# Nanobody variants against a Bacteroides KilA-N domain protein

Target, the KilA-N domain protein: MAELRILDFNGTQVSFVVGGRTVLVCVSELSKSLTKAQQPSRWLATKQAKELIRQISQMKRIQVESLVNVRHGGVINGTWMYAEVAVAYAKWLSPEIGKNCSEGIKEVIGVKTSK

Starting nanobody, numbered sequentially rather than by an antibody scheme: QVQLQESGGGLVQAGGSLRLSCAASGSLDSNFFVGWYRQAPGKQRELVAVIHGGSTKYADSVKGRFTISRDNAKNTVYLQMDSLRPEDTAVYYCNAASIFDPKADYWGQGTQVTVSS

Predicted structure:
Amino acid sequence: MAELRILDFNGTQVSFVVGGRTVLVCVSELSKSLTKAQQPSRWLATKQAKELIRQISQMKRIQVESLVNVRHGGVINGTWMYAEVAVAYAKWLSPEIGKNCSEGIKEVIGVKTSK
Amino acid sequence: QVQLQESGGGLVQAGGSLRLSCAASGSLDSNFFVGWYRQAPGKQRELVAVIHGGSTKYADSVKGRFTISRDNAKNTVYLQMDSLRPEDTAVYYCNAASIFDPKADYWGQGTQVTVSS
Repeated sequence: MAELRILDFNGTQVSFVVGGRTVLVCVSELSKSLTKAQQPSRWLATKQAKELIRQISQMKRIQVESLVNVRHGGVINGTWMYAEVAVAYAKWLSPEIGKNCSEGIKEVIGVKTSK
Repeated sequence: QVQLQESGGGLVQAGGSLRLSCAASGSLDSNFFVGWYRQAPGKQRELVAVIHGGSTKYADSVKGRFTISRDNAKNTVYLQMDSLRPEDTAVYYCNAASIFDPKADYWGQGTQVTVSS
């Protein structure tokens, strides 16, 4: 059963959809207060992002179009990425944002961080 | 295939209430985001409210006045609109979409809401 979770990162609310062990992250909410150069479309255009997404697609046997989901004009809006892709984007933004995204994913799937 | 049918629109005085319904002809599982857009004459469509699972989101312009709810047994989503204002006048559209299947994105034909001053 899919579940919508909303987590707060320093005043920024970011949506997560959890279905079984699959997590989709609305990364456009993560980046909405950032510059145009930091938006998901800019990272997705890089050779590094395209190659990483291809590798994840092969390893997980998930079509590339399902790993990155761009929606407009409806009740689903924004750029949504599978967890591993979202973490890579968040790390590209900064180590701090990458850590927050990773911890958010662990929280919504119920994995606790060991000390 | 899912078909959506809006109902409950009409003419109402400012300060009044209406309840819109969006009935789905096919099964909408819990993965669907369902909600309402509206479009006033000469303006762009704007999101009004969304429900997914137990979570809701509202446009700032309707917070505290509108309530979205879902009856899974009837395959129907409702928009309760209270304290209506003339600026709420628009065609209200139901939209249902699945995050897991981009092709699953369905729209109703709309229902007119007119709020007189």

All structures and changes in binding described here are computed, not measured.

## 1. Positions 30, 34 and 100

The binder receives arginine in place of Ser30, threonine in place of Val34 and proline in place of Phe100. Ser30 rests against target Met1, Val34 grazes target Val75, and Phe100 covers target Ala2, Val17 and Leu24.

The predictions make this variant a heavy loser against the starting design, which remains the current lead. No reliable pose emerges. Removing an aromatic ring from a hydrophobic patch may contribute.

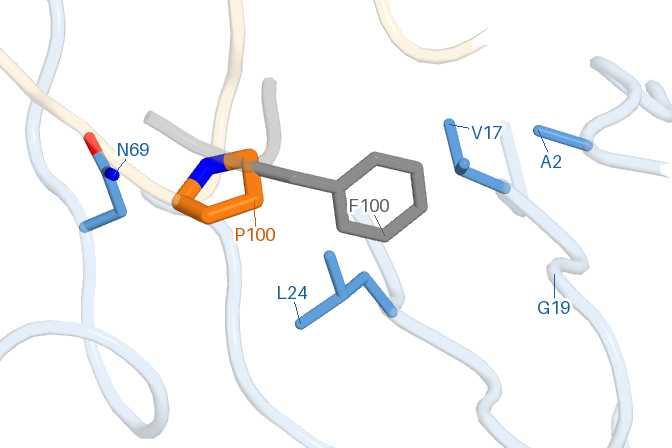
Proline in place of Phe100 near target Ala2, Val17 and Leu24, with the old side chain gray, the new one orange and target residues blue. Here and below, any dashes link polar atoms that lie close in one sampled model; only those that persist from model to model count as bonds in the text.

## 2. Positions 33, 50 and 102

Valine replaces Phe33, isoleucine replaces Val50 and threonine replaces Pro102. Phe33 lies against target Val17, Val75 and Ile76, Val50 meets target Val75, and Pro102 skims target Asn69 and Arg71.

Versus the current lead, this variant is predicted to be a far weaker binder. Its placement is uncertain. Valine is probably too short to span the surface that Phe33 covers.

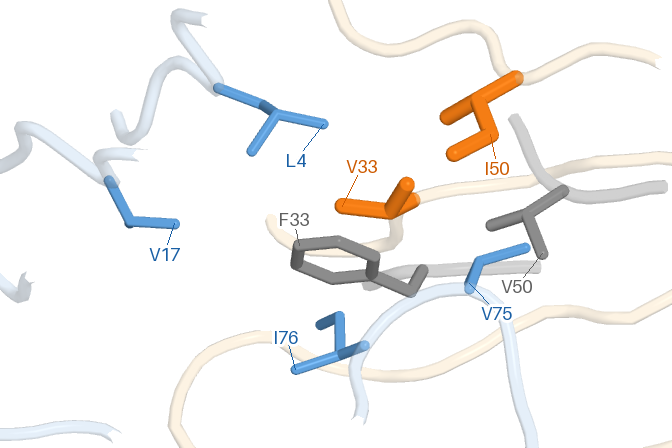
Valine in place of Phe33 and isoleucine in place of Val50, with target Val17, Val75 and Ile76.

## 3. Positions 35, 55 and 98

This variant has leucine in place of both Gly35 and Ser55, and tryptophan in place of Ser98. Gly35 and Ser55 brush target Val75 and Leu4, respectively, while the Ser98 backbone hydrogen-bonds to target Arg71.

It is expected to bind much less tightly than the current lead, and no dependable complex is found. Every replacement adds bulk, so crowding is plausible.

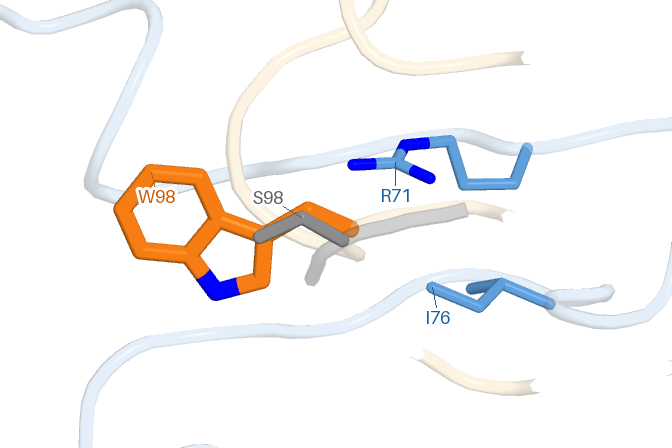
Tryptophan in place of Ser98, laid onto the earlier design's pose, with target Arg71 and Ile76.

## 4. Positions 35 and 99

Serine takes the place of Gly35, beside target Val75, and proline that of Ile99. This CDR3 isoleucine contacts target Leu24, Ile76 and Trp80, and its backbone hydrogen-bonds to target Asn69.

For predicted binding, the pair is strongly detrimental, leaving the pose unresolved. Proline restricts the backbone and lacks an amide hydrogen, so it may distort the loop at this hydrophobic contact.

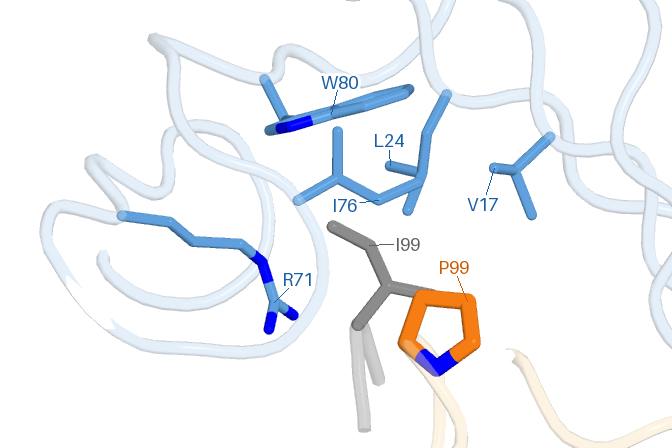
Proline in place of Ile99, with target Leu24, Ile76 and Trp80.

## 5. Positions 52, 54 and 57

CDR2 receives alanine in place of His52, serine in place of Gly54 and arginine in place of Lys57. Only His52 has a steady contact, with target Leu4.

The model says these replacements strengthen the interface, and the variant becomes the current lead. Ala52 still meets target Leu4, Ser54 hydrogen-bonds to target Glu3 through backbone and side chain, and Arg57 touches target Ile6 and forms a salt bridge with target Glu29. Binder Ser55 gains a hydrogen bond to the target's Leu4 backbone, while binder Phe100 loses target Ala2. The smaller alanine may let CDR2 settle against this strand, though no replacement is tested alone.

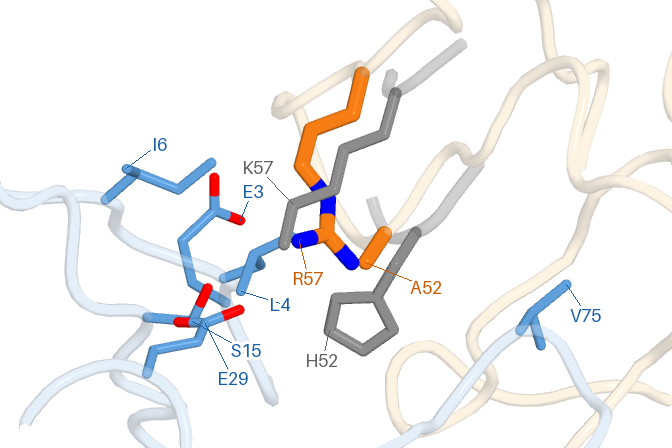
Arginine in place of Lys57 and alanine in place of His52, with target Glu3, Leu4, Ile6 and Glu29.

## 6. Positions 35, 57 and 99

Valine replaces Gly35, threonine replaces Arg57 and methionine replaces Ile99. Gly35 borders target Val75, Arg57 reaches target Ile6 and Glu29, and Ile99 nestles among target Val17, Leu24, Ile76 and Trp80.

The computed verdict is a severely impaired binder, without a trustworthy pose. Valine may crowd position 35, and flexible methionine may fit less well than a branched side chain.

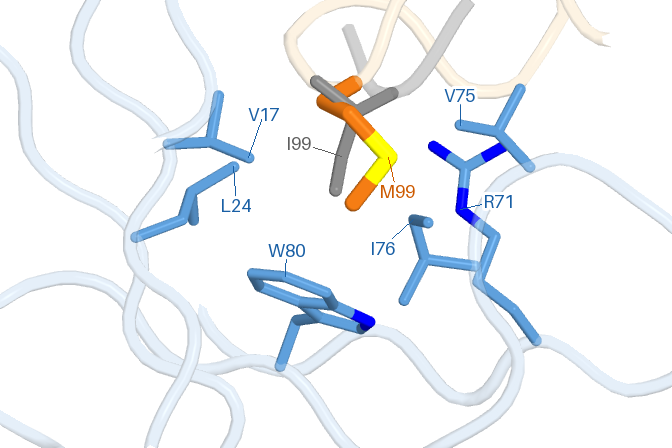
Methionine in place of Ile99, with target Val17, Leu24, Ile76 and Trp80.

## 7. Positions 55 and 100

The variant carries aspartate in place of Ser55 and arginine in place of Phe100. Ser55 hydrogen-bonds to target Glu3 and the Leu4 backbone, while Phe100 leans on target Leu24.

The pair is a predicted loser by a wide margin and cannot be placed with confidence. Aspartate may repel target Glu3, and charged arginine seems a poor partner for target Leu24.

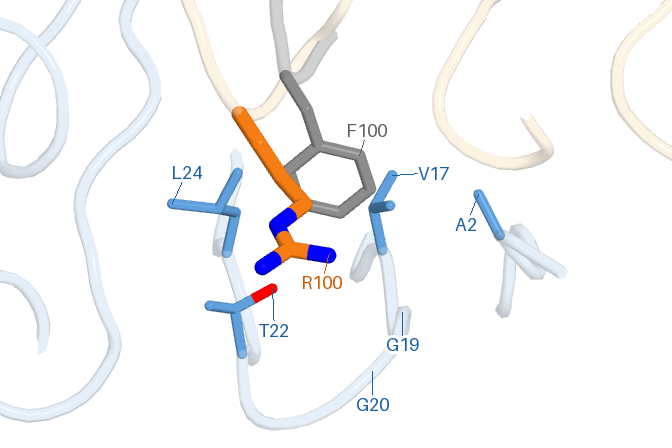
Arginine in place of Phe100, with target Val17, Thr22 and Leu24.

## 8. Positions 30, 31 and 33

CDR1 receives glycine in place of Ser30, aspartate in place of Asn31 and tyrosine in place of Phe33. Ser30 touches target Met1 and hydrogen-bonds to its backbone, Asn31 grazes target Met1 and Ala2, and Phe33 covers target Val17, Val75 and Ile76.

Against the current lead, this variant is modelled as the weaker binder. Tyr33 keeps the ring's contacts and Asp31 stays peripheral, but Gly30 only skims the target's N-terminus. The lost serine hydrogen bond may contribute.

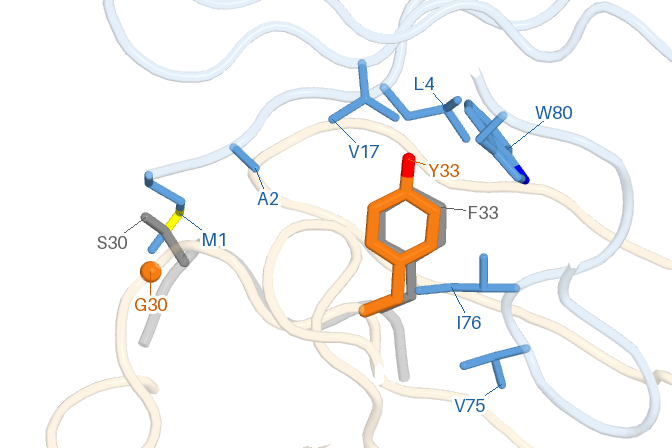
Tyrosine in place of Phe33 and glycine in place of Ser30, with target Met1, Val17, Val75 and Ile76.

## 9. Positions 53, 95 and 97

Threonine replaces Gly53, glutamate replaces Asn95 and glycine replaces Ala97. Gly53 lies close to target Ala2 and Glu3, Asn95 touches target Val75 and hydrogen-bonds to its backbone, and Ala97 meets target Ile76.

The variant is predicted to bind far less tightly than the current lead, with no settled pose. Glutamate may bury a charge against the target loop, while glycine removes a methyl contact.

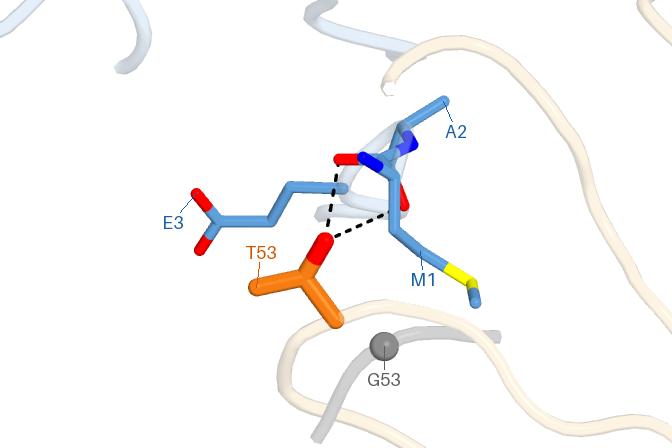
Threonine in place of Gly53, with target Met1, Ala2 and Glu3.

## 10. Positions 34 and 35

The binder has alanine in place of Val34 and leucine in place of Gly35. Both original residues lightly touch target Val75.

For computed binding, the combination is highly detrimental, and its pose is unreliable. Every variant that enlarges Gly35 fares badly, suggesting little room beside target Val75, although each carries other replacements.

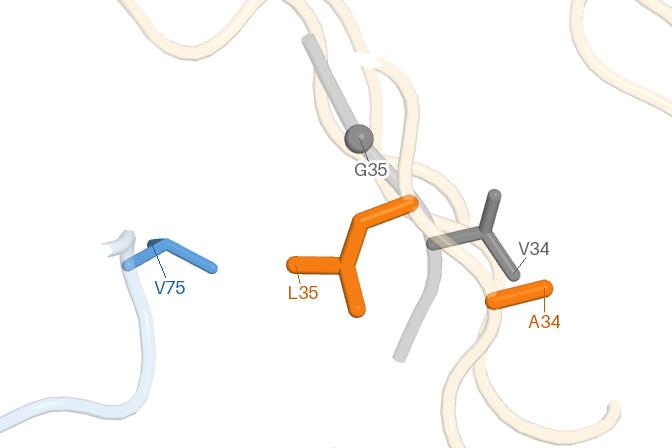
Leucine in place of Gly35 and alanine in place of Val34, with target Val75.

## 11. Positions 30, 33 and 95

Proline replaces Ser30, leucine replaces Phe33 and threonine replaces Asn95. Ser30 and Asn95 hydrogen-bond to the target backbone at Met1 and Val75, respectively, and Phe33 spans target Val17, Val75 and Ile76.

The model says the interface weakens. Pro30 keeps target Met1 and makes a backbone hydrogen bond with target Ala2, but Leu33 retains only target Ile76. Thr95 touches target Val75 without the hydrogen bond, and binder Tyr37 loses its bond to target Asn77. A looser hold on this target loop is the likely cause.

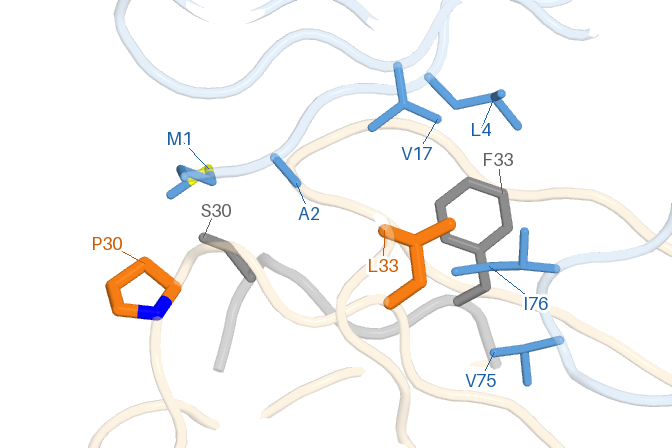
Leucine in place of Phe33 and proline in place of Ser30, with target Met1, Ala2, Val75 and Ile76.

## 12. Positions 98 and 100

CDR3 receives asparagine in place of Ser98, whose backbone hydrogen-bonds to target Arg71, and tyrosine in place of Phe100, which rests on target Leu24.

The predicted verdict is an improved binder, and it becomes the current lead. Asn98 preserves the backbone bond, while Tyr100 keeps target Leu24 and adds a hydrogen bond to target Thr22. A ring with a polar tip seems to suit this mixed surface, though asparagine may share the credit.

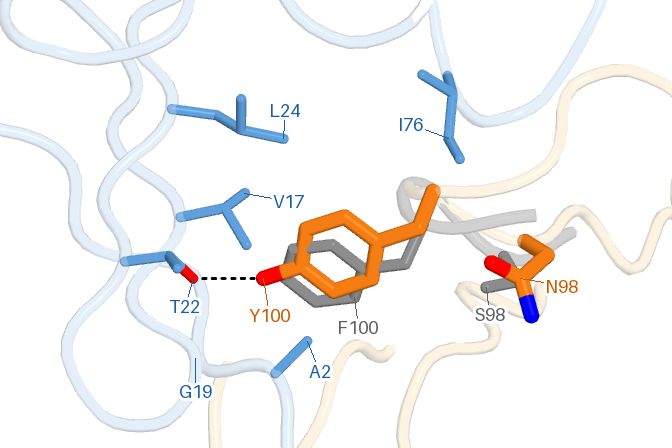
Tyrosine in place of Phe100 and asparagine in place of Ser98, with target Thr22 and Leu24.

## 13. Positions 31, 57 and 99

The variant has tryptophan in place of Asn31, isoleucine in place of Arg57 and valine in place of Ile99. Asn31 grazes target Ala2, and Arg57 now rests on target Leu4. Ile99 contacts target Val17, Leu24, Ile76 and Trp80, with a backbone hydrogen bond to target Arg71.

This combination is a predicted winner and is carried forward as the current lead. Trp31 spreads over target Ala2, Val17, Gly19 and Thr22, Val99 keeps the hydrophobic contacts but not the hydrogen bond, and Ile57 only brushes target Leu4. Binder Tyr100 and Pro102 gain contacts with target Ser66 and Glu65, respectively. The broad indole plausibly helps by covering previously underused surface.

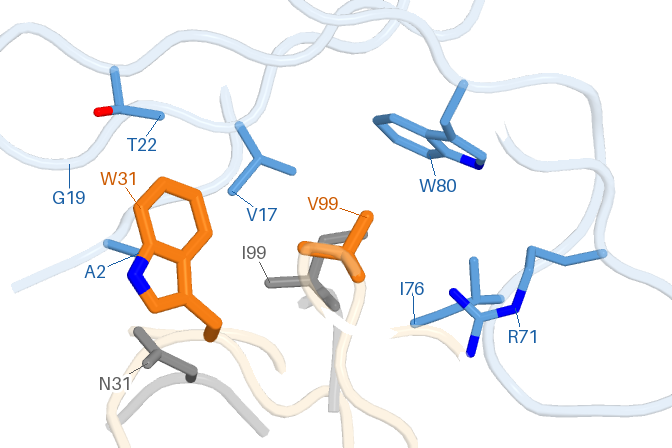
Valine in place of Ile99 and tryptophan in place of Asn31, with target Ala2, Val17, Thr22, Ile76 and Trp80.

## 14. Positions 31 and 54

Phenylalanine replaces Trp31, which covers target Ala2, Val17, Gly19 and Thr22. Glycine replaces Ser54, which hydrogen-bonds to target Glu3.

Versus the current lead, the variant is expected to be a much weaker binder, and its pose is uncertain. A smaller ring and a missing hydroxyl could both cost contact, but earlier designs dock with neither Trp31 nor Ser54, so the size of the drop is unexplained.

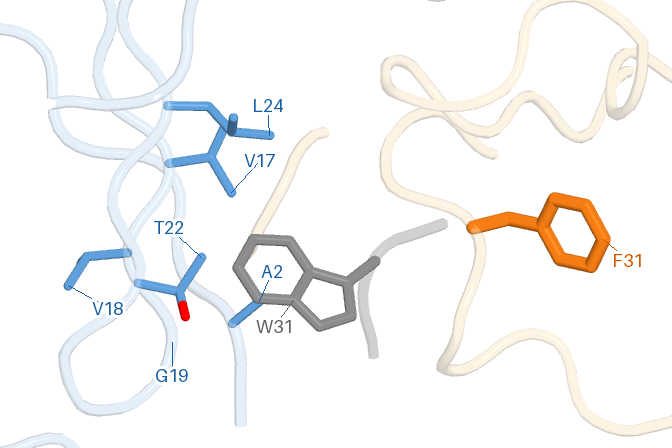
Phenylalanine in place of Trp31, laid onto the earlier design's pose, with target Ala2, Val17, Gly19 and Thr22.

## 15. Positions 30, 31 and 57

The binder receives arginine in place of Ser30, phenylalanine in place of Trp31 and tyrosine in place of Ile57. Ser30 touches target Met1 and hydrogen-bonds to the target's Ala2 backbone, Trp31 extends from target Ala2 to Thr22, and Ile57 skims target Leu4.

Predicted binding is far less tight than for the current lead, with no credible placement. Arg30 and Phe31 each recur from a poorly performing variant, so either could be responsible.

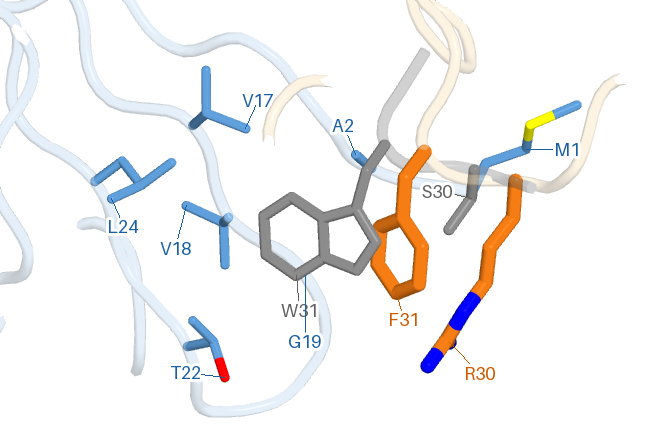
Phenylalanine in place of Trp31 and arginine in place of Ser30, with target Met1, Ala2, Val17 and Thr22.

## 16. Positions 55 and 102

Tyrosine replaces Ser55, which touches target Leu4 and hydrogen-bonds to its backbone. Arginine replaces Pro102, which lies against target Glu65, Asn69 and Arg71.

For modelled binding, the pair is strongly detrimental. Tyr55 contacts target Leu4 and Ile6 without the hydrogen bond, Arg102 loses target Asn69, and binder Tyr100 loses its backbone bond to target Ser66. The added bulk apparently fails to compensate, and removing proline may loosen CDR3.

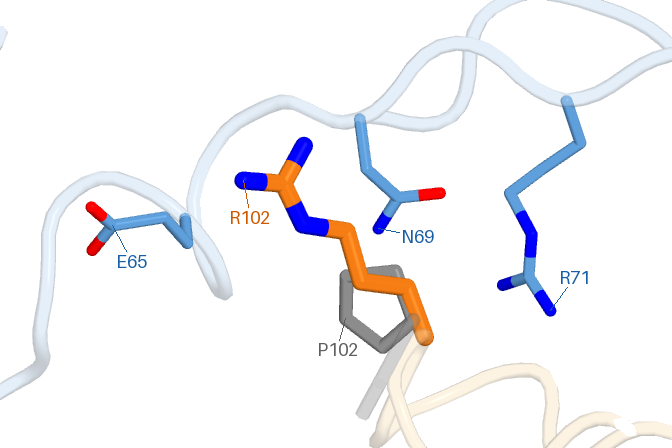
Arginine in place of Pro102, with target Glu65, Asn69 and Arg71.

## 17. Positions 30 and 104

The variant has valine in place of Ser30 and serine in place of Ala104. Ser30 touches target Met1 and Ala2, hydrogen-bonding to the latter's backbone, while Ala104 has no steady contact.

The model says the interface weakens greatly. Val30 keeps both neighbours but loses the hydrogen bond, and Ser104 gains hydrogen bonds to target Arg71. Binder Trp31 loses target Thr22, and binder Tyr100 trades target Ser66 for Val17. These mixed shifts do not readily explain so large a drop.

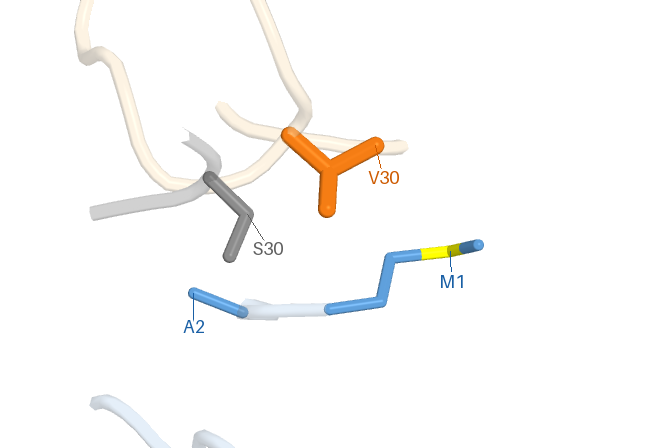
Valine in place of Ser30, with target Met1 and Ala2.

## Final design and target preferences

The best design is variant 13, which is predicted to bind far better than the start and has a confidently modelled interface. It carries the replacements Trp31, Ala52, Ser54, Ile57, Asn98, Val99 and Tyr100.

Final sequence: QVQLQESGGGLVQAGGSLRLSCAASGSLDSWFFVGWYRQAPGKQRELVAVIAGSSTIYADSVKGRFTISRDNAKNTVYLQMDSLRPEDTAVYYCNAANVYDPKADYWGQGTQVTVSS

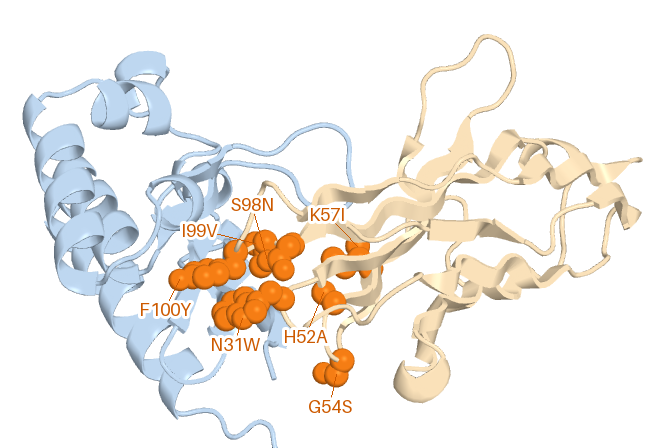
The final complex, with the target pale blue, the binder pale orange and side chains that differ from the start as orange spheres.

The predictions favor hydrophobic coverage of target Val17, Leu24, Ile76 and Trp80 and their surroundings. On the binder, that means tryptophan at 31, phenylalanine at 33, a β-branched aliphatic residue at 99 and tyrosine at 100. The target's Gly73–Val75 loop is held by binder Tyr37, Arg45 and Asn95 through hydrogen bonds to its backbone, with Val50, Trp107 and the minimal Gly35 alongside.

At the target's N-terminal residues, the predictions favor small side chains: alanine at binder position 52 and hydrogen-bonding serines at 30, 54 and 55. Target Arg71 is met by the binder's Asn98 backbone, Pro102 and a salt bridge from Asp105.

The predictions disfavor enlarging binder Gly35, shrinking the rings at 31 and 33, placing proline at 99 or 100, replacing Ser30 or Ser55, and introducing charge at 95 or 100. Because every variant combines replacements, each single-position preference remains an inference.